# Side-chain swaps in a minibinder for a YqcC-like protein

The target is a YqcC-like domain-containing protein from Enterobacterales.

Target sequence: MTLHQQVRQRLFDIEQAMRDAEIWQPQPPARAAFDSVEPFCIDTMEAQQWLQWILLPRMHALLDRDAPLPQRFALTPYFEEALPEAQALLQQLRQLDSLLGGEAHD

Starting binder sequence: MVDFDKLHDINFRLVKRYLEEARRRGDEKGVRRYEKILSSMERILSIPSEEERREILFALIREGLRLAGYGKDFFDLIA

In silico complex, binder last:
Amino acid sequence: MTLHQQVRQRLFDIEQAMRDAEIWQPQPPARAAFDSVEPFCIDTMEAQQWLQWILLPRMHALLDRDAPLPQRFALTPYFEEALPEAQALLQQLRQLDSLLGGEAHD
Amino acid sequence: MVDFDKLHDINFRLVKRYLEEARRRGDEKGVRRYEKILSSMERILSIPSEEERREILFALIREGLRLAGYGKDFFDLIA
């Protein structure tokens, strides 16, 4: 599989892990929440909301355009502190970080 | 709106994680900078203005991410 195919698969696995953990939401946050200028929209979104409504759509869009993927990219430190109970999700996030050349975390 | 105490708790632990990593690799400059951020996160708890506490907390979080090495590509993605 190509890197882009592997990343696409990982994004789908992340979605499934969020659904299995019952943190996937049917409705987006209010429009104003998307106007945040802070990292992870930490002033307007919970970690799972940012993942679902910002990160996943942006990553899919990059893949759809065959655009370069981000480098020095590490999600797991933030999500390990924000969602420590979601271990299956954290495992998928670690795999995504590894594919994108993220920091080694063990 | 995300609760201030929750934001503070999550990000305090995150900066402590980066501090521990800096100690393991012997990065004395990084250790001092992370310790300063943690000290500032504690001091803001005494500021009466909720708006001011939140503003300073966001600045400390942003500084901590920069010190941890997150680059332009990361901020372009998460902004």

All structures and binding effects described here are computed predictions rather than measurements.

## The target's E38 loop and the edge near A74

Problem. Binder V2 rests on target T44 and M45, while binder R62 forms a salt bridge with target E38 and leans on P39. Does V2→T/R62→Y hurt predicted binding?

Solution. Yes, predicted binding suffers, and the starting design remains the incumbent, the best so far. The variant cannot be placed reliably on the target, so its contacts are unknown. Losing the charge opposite E38 is a plausible cost, but neither swap is tested alone.

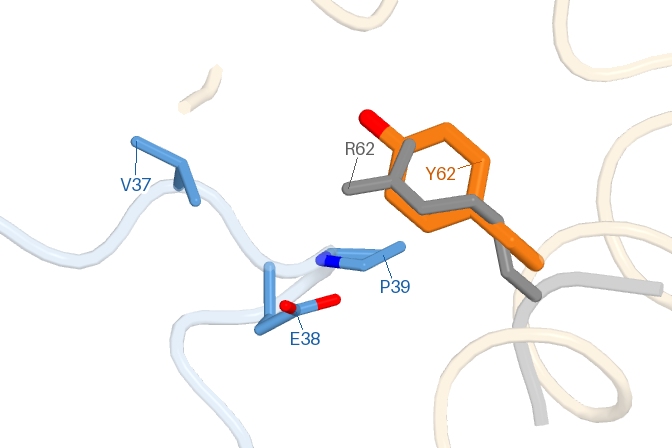
Binder R62→Y near target V37, E38 and P39, with the old side chain gray, the new one orange and target residues blue. Only one of the repeated predictions is pictured each time, with dashes for its possible hydrogen bonds; some don't hold up in repeat predictions, and the text doesn't count them.

Problem. Binder Y70, in a loop, lies against target A74. What happens to affinity with Y70→Q?

Solution. Computed affinity holds steady, and the incumbent stays. Glutamine keeps the contact and adds a hydrogen bond to the A74 backbone. That bond may merely compensate for the lost ring.

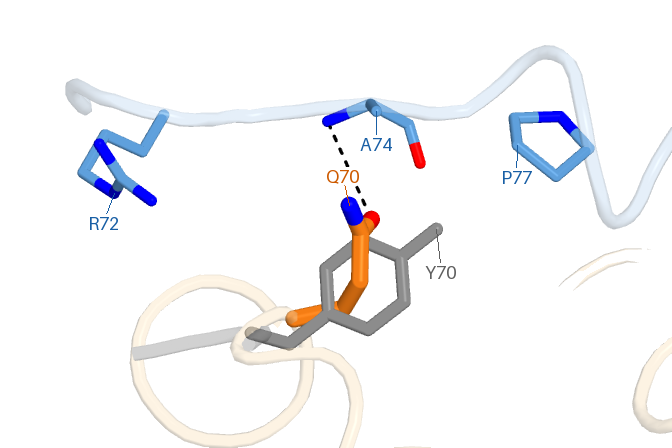
Binder Y70→Q beside target R72, A74 and P77.

Problem. The binder's C-terminal A79 makes a hydrogen bond through its backbone to target R58. Could A79→Q give a tighter hold?

Solution. Yes, the predicted hold is far tighter, and this variant becomes the incumbent. In place of the R58 bond, Q79 hydrogen-bonds to target W50 and to the backbone of E38 and F40. Nearby, binder F75 settles onto target P39 and F40, while binder L77 and I78 give up some contacts. Glutamine's amide can both donate and accept hydrogen bonds, which probably lets it fasten the binder's tail to this loop.

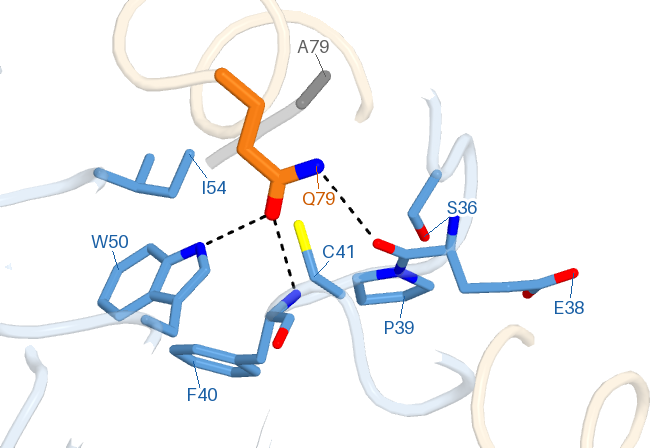
Binder A79→Q among target residues including E38, P39, F40 and W50.

Problem. Binder F58, in helix 3, sits against target E38, I42 and D43. Before F58→Y goes on an order sheet, is it expected to hurt binding?

Solution. No, it is predicted to help, and the swap is carried forward. Y58 touches the same residues, so the contacts do not explain the gain. A ring with a polar hydroxyl may suit these partly acidic surroundings better.

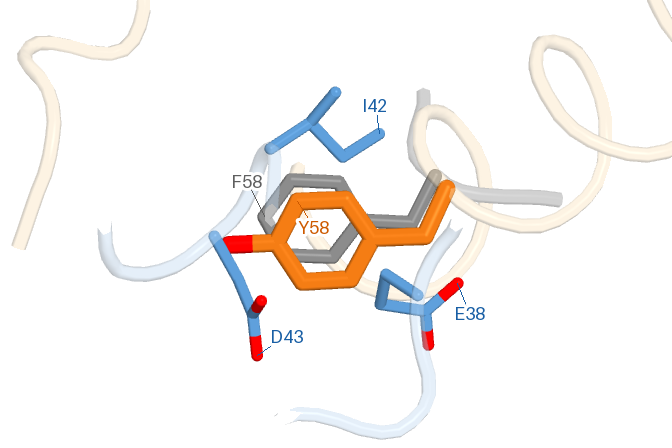
Binder F58→Y with target E38, I42 and D43.

## Binder helix 1 and the C-terminal end

Problem. Binder I10, in helix 1, touches target E81 and A82, and binder F75, in helix 4, covers target P39 and F40. How does affinity respond to I10→L/F75→S?

Solution. Predicted affinity falls sharply, and the incumbent stands. L10 keeps its predecessor's partners and also reaches target Y78, but S75 has no lasting contact. Binder V2, L77 and I78 also lose some packing. Stripping the ring from a nonpolar patch seems the likelier cause, although the paired swaps leave that unproven.

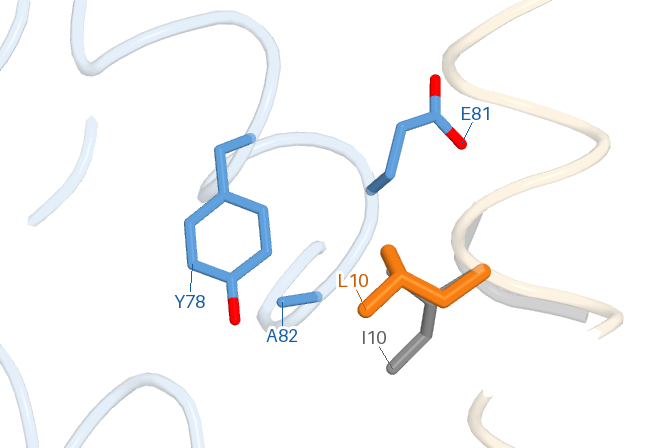
Binder I10→L facing target Y78, E81 and A82.

Problem. Binder D3, in the N-terminal loop, has no consistent partner, while L7 in helix 1 meets target I42. Could D3→A/L7→I tighten the binder's grip?

Solution. Yes, the modelled grip is tighter, and both swaps join the incumbent. A3 still has no partner, and I7 still meets I42. Elsewhere, binder V2 gains contact with target D43 and T44, and binder I10 with target Y78, while binder L14, Y70 and F74 lose some interactions. The branched isoleucine may reseat the helix, or removing an acid may ease the approach to an acidic loop. Neither swap can take the credit alone.

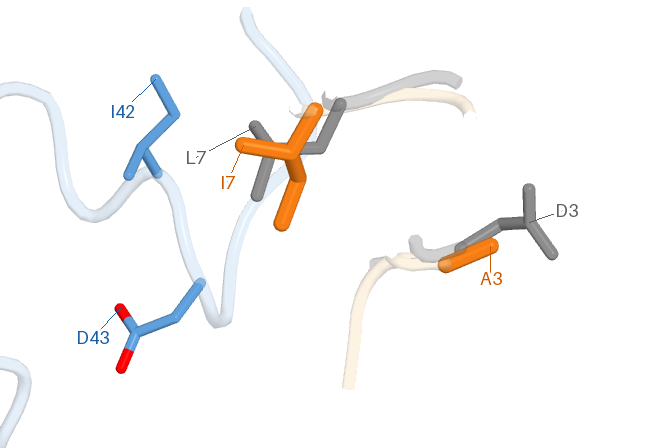
Binder D3→A/L7→I with target I42 and D43.

Problem. Binder R13, in helix 1, lies along target E81, forming a salt bridge with it and a hydrogen bond to its backbone. Would R13→E harm binding?

Solution. Yes, predicted binding suffers greatly, so the incumbent keeps R13. E13 still touches E81, but both polar interactions are gone and the negative charges sit close together. Some helix 4 contacts disappear too. Turning attraction into repulsion probably accounts for much of the loss.

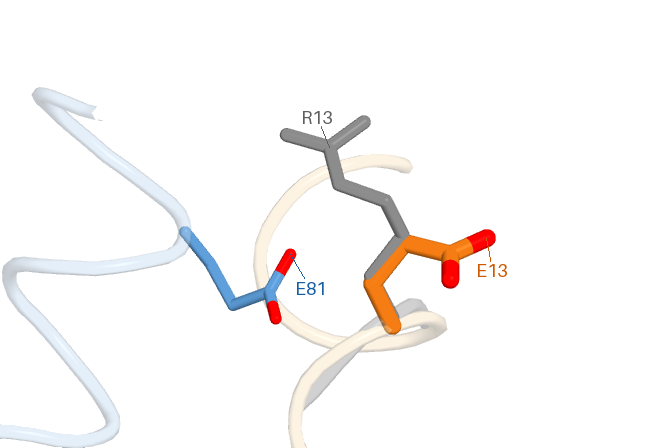
Binder R13→E opposite target E81.

Problem. Binder I10 now nestles against target Y78, E81 and A82. In this incumbent's model, binder Q79 only grazes target V37, P39 and R58, so its earlier hydrogen bonds are not a constant feature. What does I10→R/Q79→F do to affinity?

Solution. Computed affinity drops steeply, and neither swap is kept. R10 retains the packing and adds a salt bridge to target E46 and a hydrogen bond to Y78, while F79 rests on target P39. These contacts do not explain the drop. Partly burying a charge may be costly, as may losing an amide able to bond to the loop, but the effects cannot be separated.

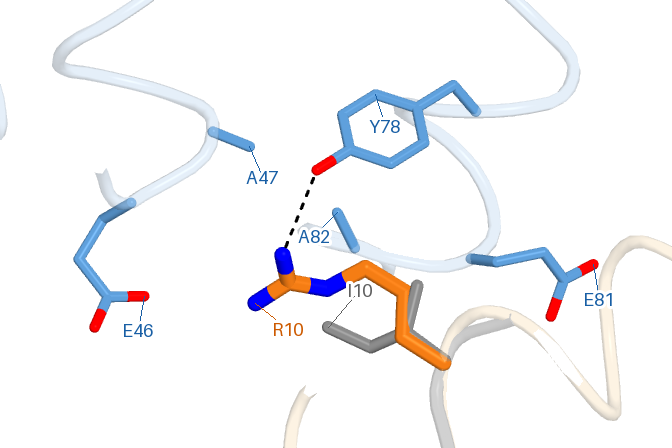
Binder I10→R among target E46, A47, Y78, E81 and A82.

## Binder helix 4

Problem. Binder L77 contacts target L55, R58 and F73, and its backbone hydrogen-bonds to R58. Could L77→Q strengthen the hold?

Solution. Yes, a stronger hold is predicted, and this variant takes over as the incumbent. Q77 leaves those partners and lies against target P70. Binder F75 regains target P39 and F40, and binder Y70 bonds to the backbone of target A74, though binder D73, F74 and I78 lose some interactions. The gain may come from the helix settling differently, since glutamine's own contact offers little explanation.

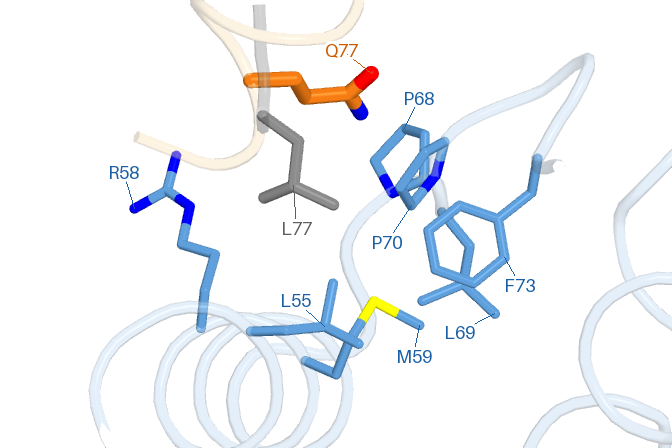
Binder L77→Q with target residues including L55, R58, P70 and F73.

Problem. Binder F74 touches target F73, and the neighbouring F75 lies over target P39 and F40. Is F74→M/F75→R likely to hurt binding?

Solution. Yes, modelled binding is much weaker, and both phenylalanines stay. M74 reaches target F40 and W50 as well as F73, but R75 only brushes target V37. Binder Y18 loses target P77, and binder Y70 loses its hydrogen bond. As with the serine variant, uncovering P39 and F40 is a reasonable suspect, although the methionine could contribute.

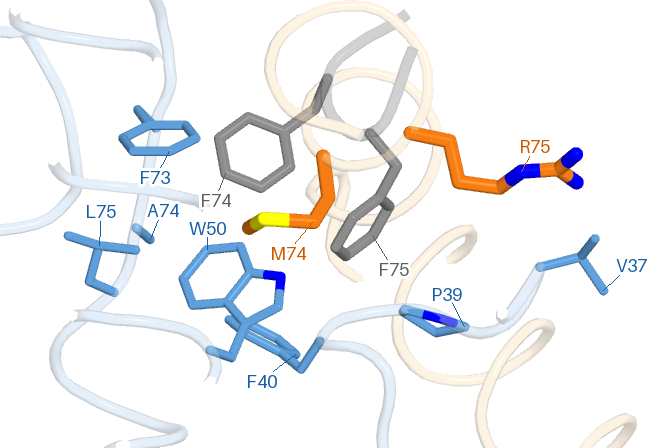
Binder F74→M/F75→R near target residues including V37, P39, F40, W50 and F73.

## Binder helices 2 and 3

Problem. Binder G30, in helix 2, makes no sustained contact with the target. What happens to affinity when G30→S is introduced?

Solution. Predicted affinity is about the same, and the swap is not kept. Serine finds no partner either, presumably because this position is too far from the target.

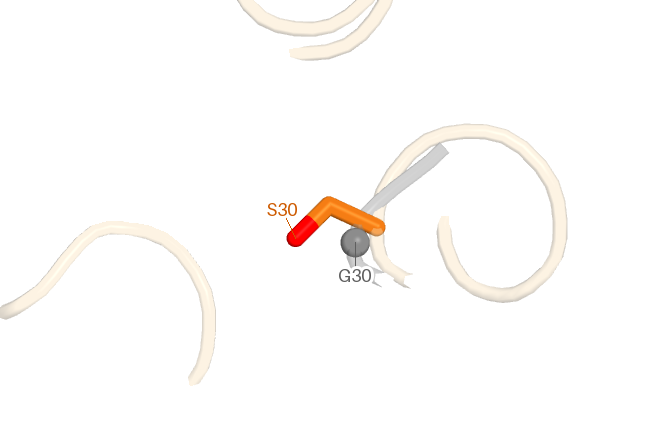
Binder G30→S, with no target residue close enough to draw.

Problem. Binder I61, in helix 3, presses against target I42. Could I61→V give a firmer hold?

Solution. No, the computed hold stays similar, and the incumbent keeps I61. Valine still reaches I42, which suggests that a slightly smaller branched side chain is enough here.

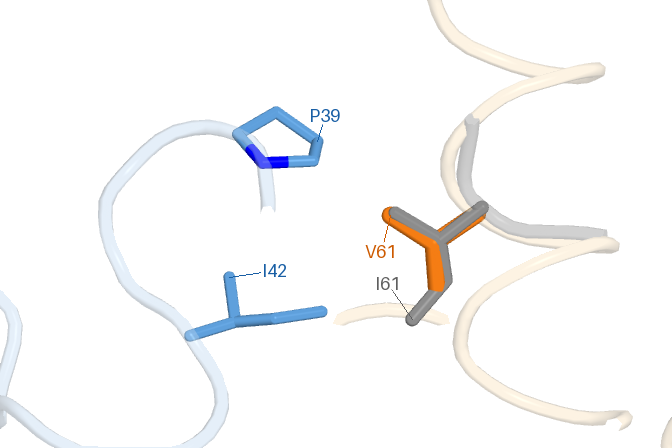
Binder I61→V beside target P39 and I42.

Problem. The swap G30→K puts a long, charged side chain on binder helix 2, where glycine has no target partner. Does it damage binding?

Solution. No, it is predicted to be essentially neutral, and the incumbent is unchanged. K30 also stays out of contact. Positive charge seems to bring no benefit this far from the target's acidic residues.

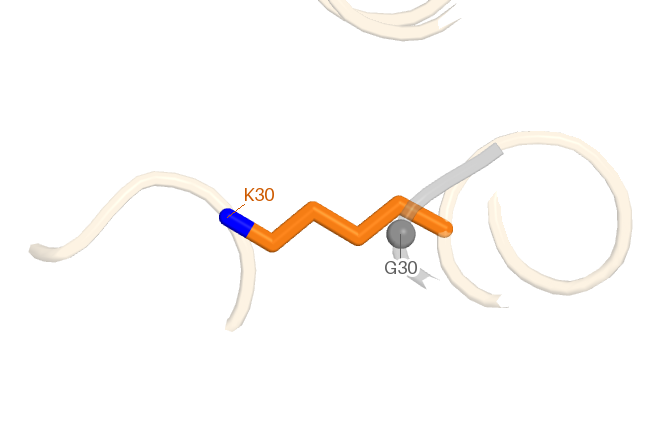
Binder G30→K, with no target residue within drawing distance.

## The target's P39 patch and the helix bearing E81

Problem. Binder F75 spans target P39 and F40 in the incumbent. How does affinity change with F75→N alone?

Solution. Predicted affinity falls, and F75 is retained. N75 only skims target V37 and P39, and new contacts by binder F74 and I78 do not make up the difference. This variant isolates position 75 and supports the inference that the proline and phenylalanine patch favors a large nonpolar partner. It does not show that this position caused the whole of the larger losses in the paired variants.

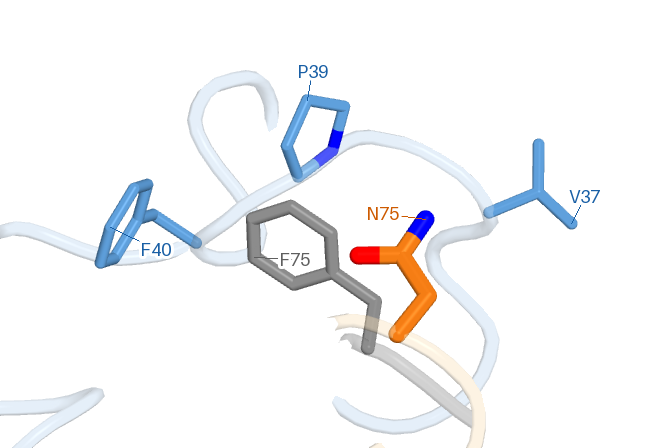
Binder F75→N next to target V37, P39 and F40.

Problem. Binder R17, in helix 1, rests on target P77 and forms salt bridges with E80 and E81. Binder Y58 touches target E38 and D43. Could R17→K/Y58→N tighten the hold?

Solution. No, the modelled hold is looser, and the incumbent stays. K17 preserves the salt bridges and the P77 contact and also lies against E81, whereas N58 keeps E38 but loses D43. The missing ring at position 58 is the more visible cost, though lysine may share responsibility.

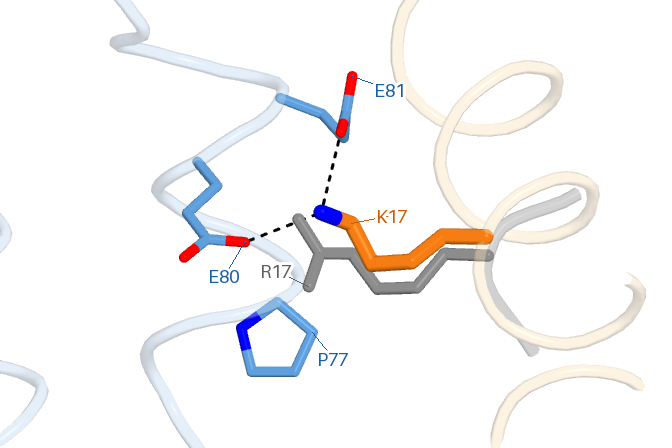
Binder R17→K facing target P77, E80 and E81.

Problem. Binder R13 still engages target E81 through packing, a salt bridge and a hydrogen bond to the backbone. Would binding be hurt by R13→Y?

Solution. Yes, binding is predicted to weaken, and the swap is dropped. Y13 lies against E81 without either polar interaction, and binder Y18 slips off target P77. The loss is smaller than with glutamate, consistent with a site that prefers a positive side chain to a neutral one, and a neutral one to an acid.

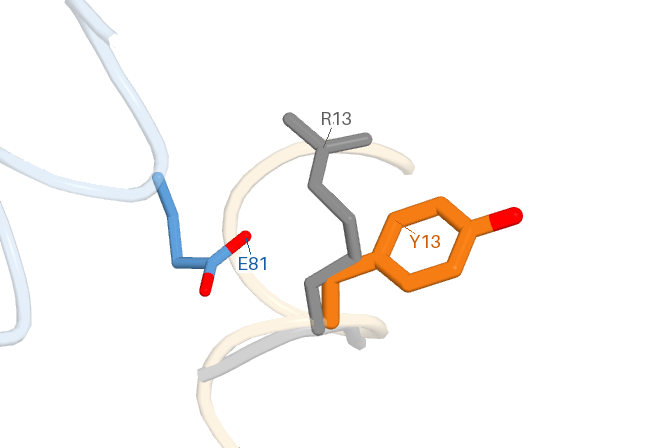
Binder R13→Y alongside target E81.

## The whole interface

The best design overall carries D3→A/L7→I/F58→Y/L77→Q/A79→Q. It is predicted to bind far better than the starting design, and its interface is modelled with confidence.

Final binder sequence: MVAFDKIHDINFRLVKRYLEEARRRGDEKGVRRYEKILSSMERILSIPSEEERREILYALIREGLRLAGYGKDFFDQIQ

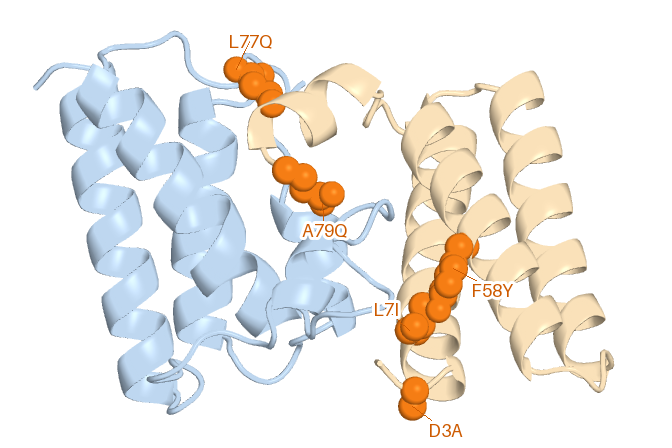
The final complex, with the target pale blue, the binder pale orange and side chains that differ from the start shown as orange spheres.

Opposite target E80 and E81, the predictions favor positive charge, most clearly arginine at binder position 13. Binder R17 shares that acidic patch, while binder K6 and R62 pair with target E46 and E38, respectively, though no variant isolates their contributions. Binder I10, L14 and Y18 supply packing along the target helix from P77 to A82.

On the target's E38 loop, the predictions favor a mix of rings and polar groups: phenylalanine at binder position 75 over target P39 and F40, tyrosine at binder position 58 beside target E38 and D43, and glutamine at binder position 79, which in the final model again bonds to the loop backbone and target W50. Branched nonpolar side chains at binder positions 7 and 61 suit target I42, although I7 is tested only together with A3. At binder position 77, glutamine is preferred to leucine.

The swaps tried at binder positions 30, 61 and 70 make little predicted difference. Those to avoid are an acid or a tyrosine at position 13, a polar replacement for F75, and the combinations I10→R/Q79→F, V2→T/R62→Y and R17→K/Y58→N.